Substitutions in a nanobody modelled against a Dyadobacter Por secretion system C-terminal sorting domain-containing protein

Target sequence: MKYLYALLFTALFWSCNNPPEIEAEPVLTLVTYPNPSRELIRIYVKNDIQAQFTLQIFDPEGEVVYEGSVPEGDPTNDFVISVTDFGTGAFHAVLRMNGSVYTKKFMVL

Starting nanobody (VHH) sequence: QLQLVESGGGLVQAGGSMRLSCAASRNINNYDFGWHRQAPGKQRELVAKIEYEDTDYADSVKGRFTISRDNTKNTVYLQMNSLKVEDTAVYYCAAKRRYVKDPYWGQGTQVTVSS

Here is the predicted structure of the unmutated complex.
């Protein structure tokens, strides 16, 4: 959060000086939200070089309920997925990219 | 993993009726189902599907075949009426989910319609 206090400048005597930069939390490679989810899960993949990747979602019993594959050079990195037919409980999103595996747990209500 | 077992096939005279069953190893509420058939020397073809409560049929079986499901028994059915010799095939049950490309297949049940 670079200039958090800039929004507080609505006071009459705000200066042009900025507070010290406040480092935001690092952006994770695999982000899922909202948690918990009721109707939709949104999945963001940080993929600046547009590497090939696969994305799967597993239900609480380990059954795959979503699969997708994005080829090298494809800019696709943001997914909106309906969860209304997934069932409830703890789900895992699994990203395989650049020889690495990334996992995020999320709850469906 | 989801397993599918077909039953109810056999020999039947033309004009007769037969009901096929597809028993699933897990709760089926979140799966769509289809019945496919493969006659000797032919490609496998979809004959009926059920997605939630919506049904659809191949033109060759409309009005004669009915697909249904009983989620409490984890079973899908194909009621086949007014059977013709041309309906002779191995019948396969298939299950799929919205976001999963490859369906799960049963091993099939033979239906033979004699004249």

Residues are numbered sequentially along each chain, not by an antibody scheme. The site on the target comprises an acidic cluster (Asp59, Glu61, Glu63), a largely hydrophobic stretch running from a loop into a strand (Val64, Val65, Tyr66, Glu67), and another strand (Ile81, Ser82) that leads into the loop from Thr84 to Thr88. All structures are model-generated, and effects on binding are predicted from them rather than measured.

In the starting nanobody, CDR1 places Arg26 in salt bridges with target Glu61 and Glu63, and Asn30 against target Asp85. CDR3 residues Arg97, Tyr99 and Val100 cover the hydrophobic stretch, while Tyr104 hydrogen-bonds to target Glu63. Every substitution is in the nanobody, and each design is compared with the reference, the best design up to that point.

(1) Y99L, in CDR3, scores below the starting design. Tyr99 lies against target Tyr66, Ile81, Ser82 and Phe86 and hydrogen-bonds to the backbones of Ser82 and Glu67. The leucine variant cannot be placed reliably, but a smaller aliphatic side chain plausibly fills this partly aromatic surface less well.

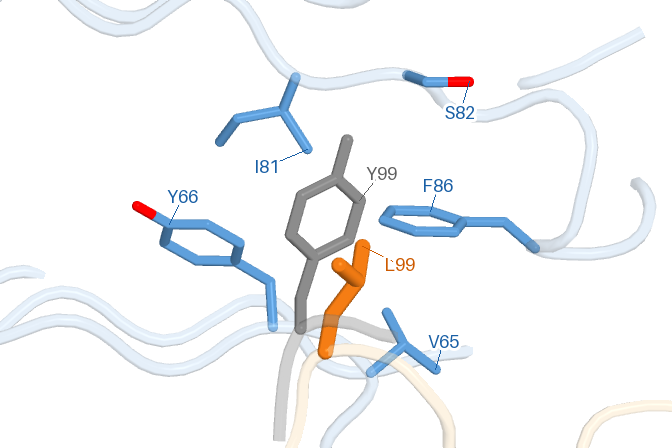
Y99L, with the old side chain in gray, the new one in orange, and target Val65, Tyr66, Ile81, Ser82 and Phe86 in blue. Throughout, dashed lines are the polar contacts of just the one model drawn; the description keeps to bonds found in a majority of the models.

(2) Y99W is predicted to bind worse, so the starting design remains the reference. No dependable pose shows which contacts survive. Tryptophan is bulkier than tyrosine and lacks its hydroxyl, suggesting that aromatic character alone is not enough here.

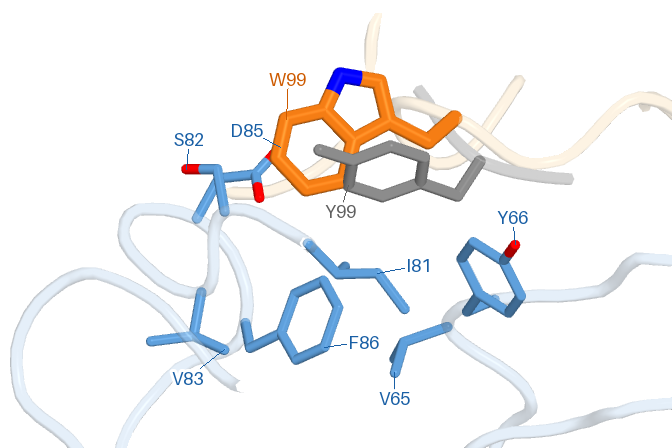
Y99W laid onto the reference pose, near target Tyr66, Ile81, Ser82 and Phe86.

(3) N30Y in CDR1 and Y104N in CDR3 together score above the reference, and both are carried forward. Asn30 touches target Asp85 and hydrogen-bonds to its backbone; Tyr30 gives up that bond but rests on both Asp85 and Gly87. Asn104 loses the hydrogen bond to target Glu63, while nanobody Arg98 gains a salt bridge to Asp85. This comparison alone cannot apportion the gain between the substitutions.

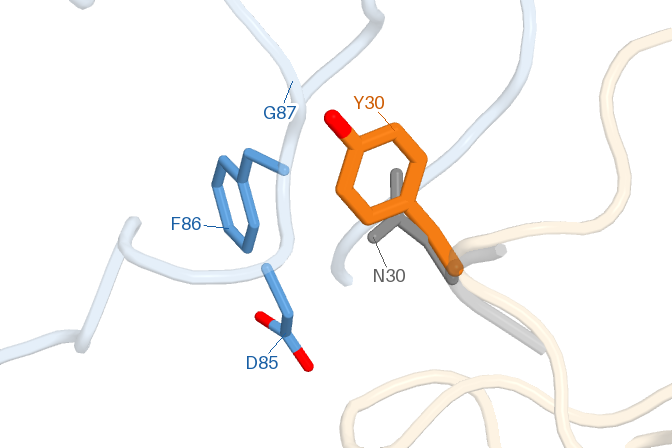
N30Y beside target Asp85, Phe86 and Gly87.

(4) Y99L, now in the new reference, is expected to give a much weaker binder. The tyrosine again contacts target Tyr66, Ile81 and Phe86, and the leucine variant's placement is again uncertain. The preference for tyrosine holds in both backgrounds.

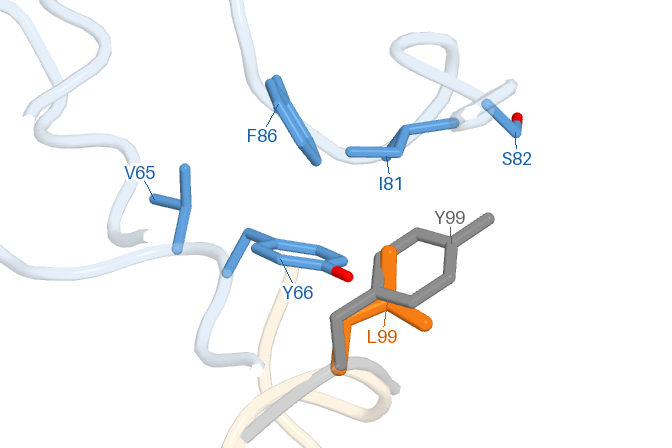
Y99L among target Val65, Tyr66, Ile81, Ser82 and Phe86.

(5) R98H, in CDR3, is predicted to be very harmful. Arg98 forms a salt bridge with target Asp85, whereas the variant has no well-defined binding mode. Histidine is shorter and mostly uncharged at neutral pH, so it is probably a poor partner for the carboxylate.

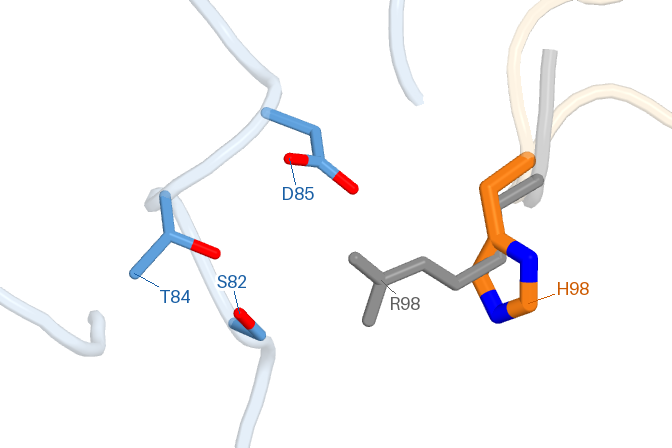
R98H near target Ser82, Thr84 and Asp85.

(6) N104Y restores the starting residue and is predicted to bind better, making this design the reference. Asn104 has no persistent contact, but Tyr104 lies against target Glu63 and hydrogen-bonds to it, presumably thanks to its longer reach. This appears to outweigh the packing lost between nanobody Arg26 and Glu63, and between nanobody Tyr30 and target Asp85. It also points to N30Y as the source of the gain in design 3.

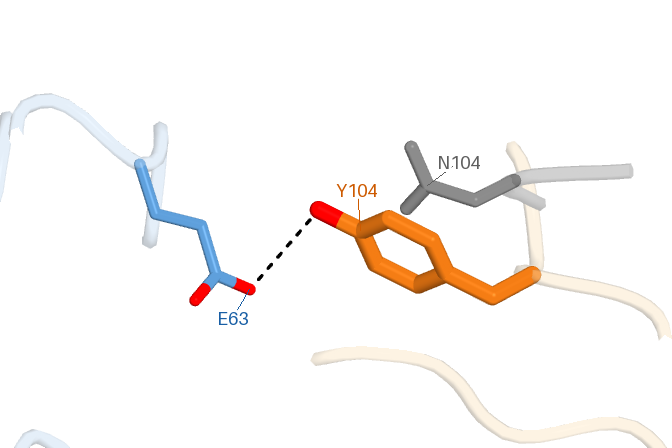
N104Y beside target Glu63.

(7) Y52R, in CDR2, is predicted to be helpful and joins the reference. Tyr52 makes no lasting contact, and Arg52 only grazes target Thr84 and Asp85. These contacts do not explain the gain, although added positive charge near an acidic surface may contribute.

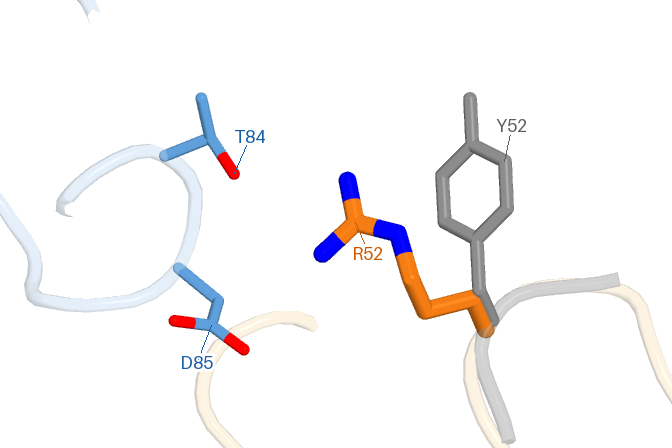
Y52R near target Thr84 and Asp85.

(8) With V100M in CDR3, the design scores below the reference. Both side chains contact target Val64, Val65, Tyr66 and Glu67, but the main-chain hydrogen bond between nanobody Tyr99 and Glu67 disappears. Compact, β-branched valine favors an extended backbone and may hold this pairing better than flexible methionine does.

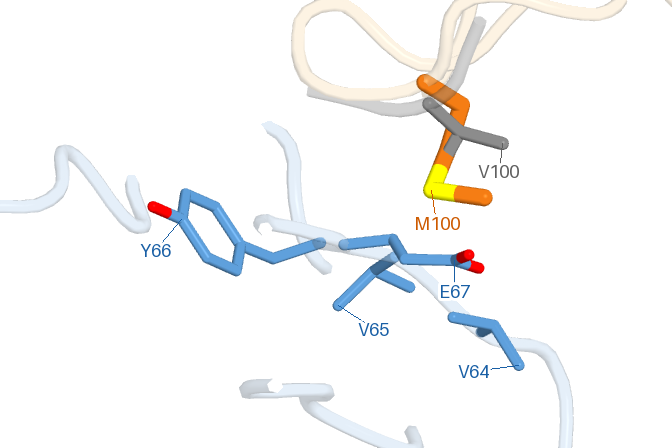
V100M against target Val64, Val65, Tyr66 and Glu67.

(9) R97K, in CDR3, is predicted to bind far worse. Arg97 spans the site, forming salt bridges with target Asp59 and Glu63, leaning on Glu63 and Val65, and hydrogen-bonding to the backbones of Asp85 and Phe86. The lysine variant yields no trustworthy pose. Since the charge is retained, the likely requirement is the reach and multiple hydrogen-bond donors of the guanidinium group.

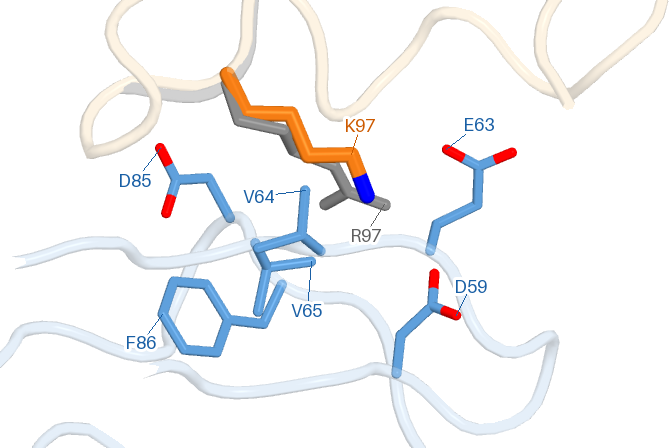
R97K among target Asp59, Glu63, Val65, Asp85 and Phe86.

(10) Y30N combined with Y99Q scores far below the reference. Asn30 exchanges contact with target Gly87 for packing and a hydrogen bond at Asp85. Gln99 keeps the contact with target Tyr66 and the hydrogen bonds to Glu67 and Ser82, but no longer touches Ile81 or Phe86. Elsewhere in the nanobody, Arg97 loses both salt bridges, and Tyr31 stops packing against target Glu63 as Arg26 begins to. Either substitution, or both, could be responsible.

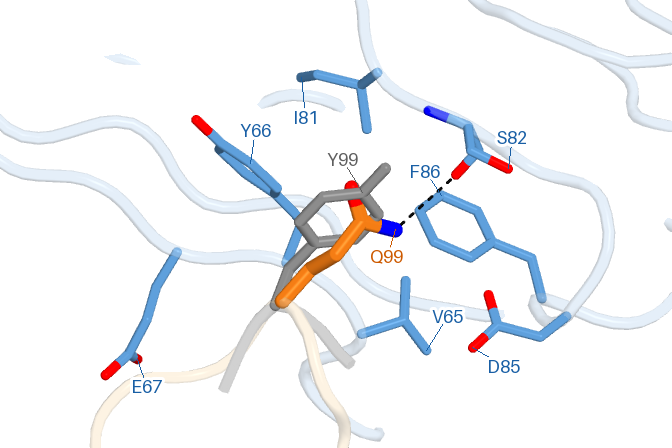
Y99Q near target Tyr66, Glu67, Ile81, Ser82 and Phe86.

(11) The design with Y30N alone is expected to be a much weaker binder. Asn30 again engages target Asp85 instead of Gly87, nanobody Arg97 loses its salt bridges to Asp59 and Glu63, and nanobody Tyr31 loses its packing against Glu63. New contacts to Glu63 from nanobody Leu2 and Arg26 do not compensate. Glycine leaves the backbone exposed to a flat ring, and that contact may position the nanobody so that Arg97 reaches the acidic cluster. Because Y30N suffices for a large loss, the cost of Y99Q remains unresolved.

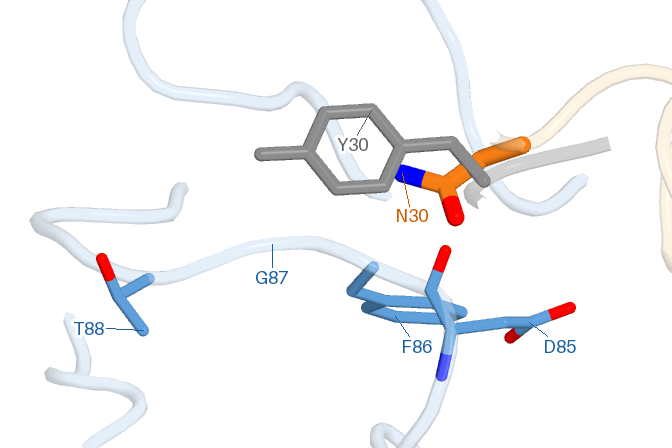
Y30N beside target Asp85, Phe86, Gly87 and Thr88.

(12) Y30R is predicted to be strongly harmful. In place of the contact with target Gly87, Arg30 rests against Asp85 and Phe86 and hydrogen-bonds to the Asp85 backbone. Nanobody Arg97 again loses both salt bridges, and Arg26 loses its own to target Asp59. As with asparagine, local contacts seem to come at the expense of the wider charged network.

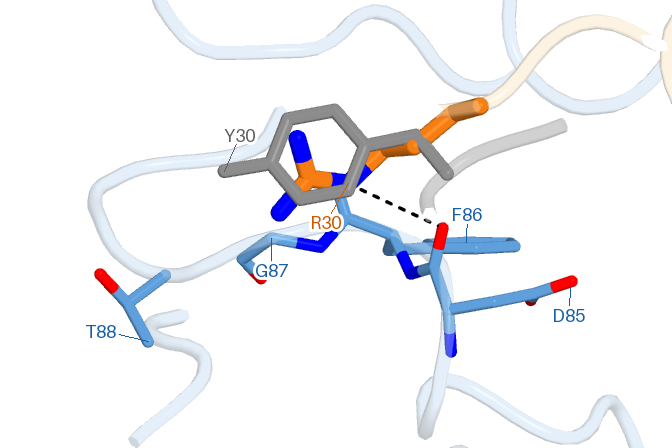
Y30R beside target Asp85, Phe86, Gly87 and Thr88.

(13) The design carrying Y30F and R98P is predicted to bind much worse. Phe30 preserves the contact with target Gly87 and adds one with Asp85. Pro98 merely brushes Asp85, lacking the arginine's salt bridge to it and its hydrogen bond to target Ser82. Proline, which also constrains the backbone, is the likelier cause, but neither substitution is tested alone.

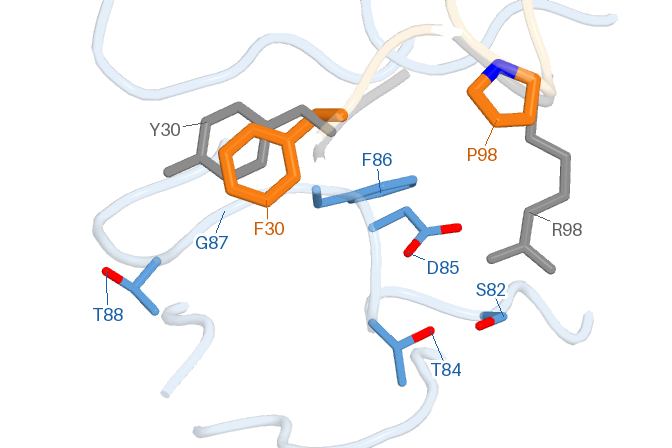
Y30F and R98P near target Ser82, Thr84, Asp85, Phe86 and Gly87.

(14) Pairing Y30N with K101S, in CDR3, gives a design that scores far below the reference. In the reference, Tyr30 covers target Gly87 and Lys101 has only marginal contact with target Glu67; the variant's pose is too uncertain to compare. Y30N could account for the loss, leaving the effect of K101S unknown.

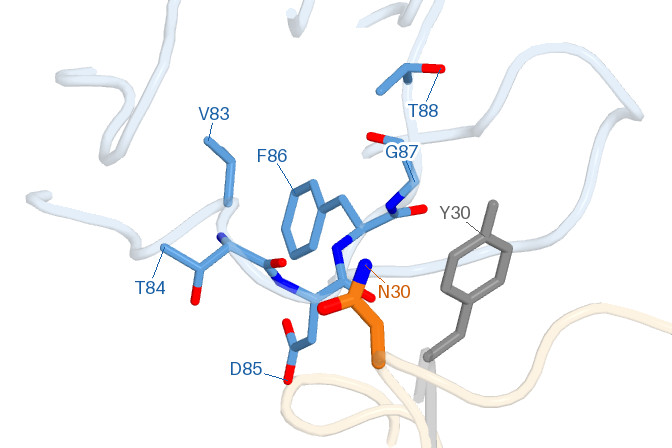
Y30N laid onto the reference pose, beside target Val83 through Thr88.

(15) R97G is expected to produce a far weaker binder. No reliable complex emerges, but glycine removes the whole side chain that links target Asp59 and Glu63 to the backbone of Asp85 and Phe86. Taken with R97K, this suggests a specific need for arginine.

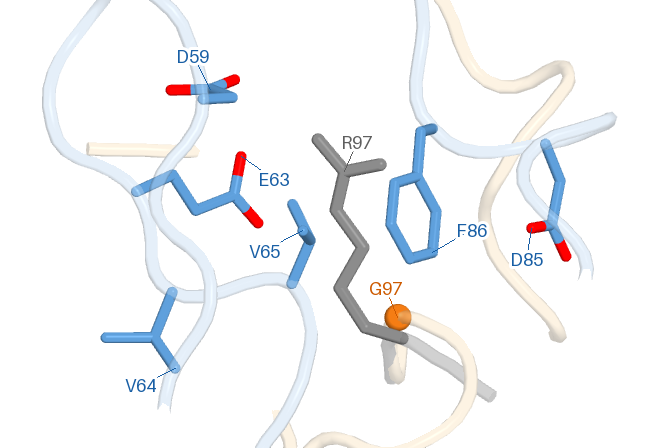
R97G laid onto the reference pose, among target Asp59, Glu63, Val65, Asp85 and Phe86.

(16) R98E is predicted to be highly harmful. Arg98 hydrogen-bonds to target Ser82 and pairs with Asp85, while the variant cannot be positioned with confidence. Glutamate would probably repel Asp85, and the result agrees with R98H in favoring a long, positively charged side chain.

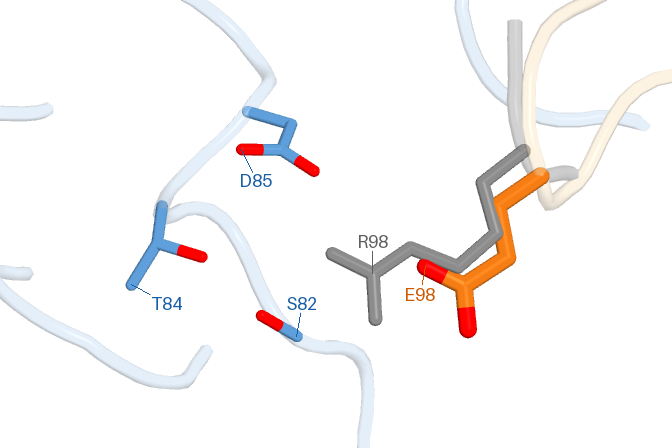
R98E near target Ser82, Thr84 and Asp85.

Design 7 ranks highest in the series. It differs from the start by N30Y and Y52R, is predicted to bind far better, and has a confidently modelled interface.

Final nanobody sequence: QLQLVESGGGLVQAGGSMRLSCAASRNINYYDFGWHRQAPGKQRELVAKIEREDTDYADSVKGRFTISRDNTKNTVYLQMNSLKVEDTAVYYCAAKRRYVKDPYWGQGTQVTVSS

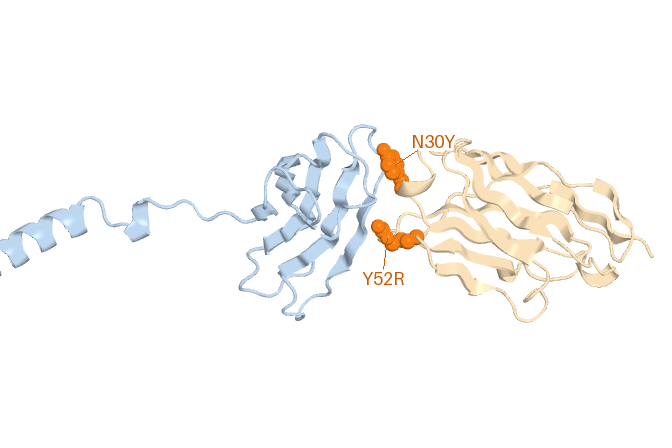
The whole final complex, with the target in pale blue, the nanobody in pale orange, and the side chains introduced by N30Y and Y52R as orange spheres.

The predictions favor a binder that meets this target's acidic residues with arginines and covers the adjoining surface with well-fitting rings. CDR3 carries most of the interface: Arg97 reaches target Asp59 and Glu63, Arg98 pairs with Asp85, Tyr99 fits against Tyr66, Ile81 and Phe86, compact Val100 lies along the stretch from Val64 to Glu67, and Tyr104 hydrogen-bonds to Glu63. In CDR1, tyrosine is preferred at position 30, over target Gly87; nanobody Arg26 and Tyr31 also engage the acidic cluster, though neither is varied. Arginine at peripheral position 52 is favored for less certain reasons.

The predictions disfavor lysine or glycine at nanobody position 97, histidine or glutamate at 98, leucine or tryptophan at 99, methionine at 100, and asparagine or arginine at 30. Even against this acidic site, positive charge appears useful only where the side chain's shape and placement preserve the surrounding contacts.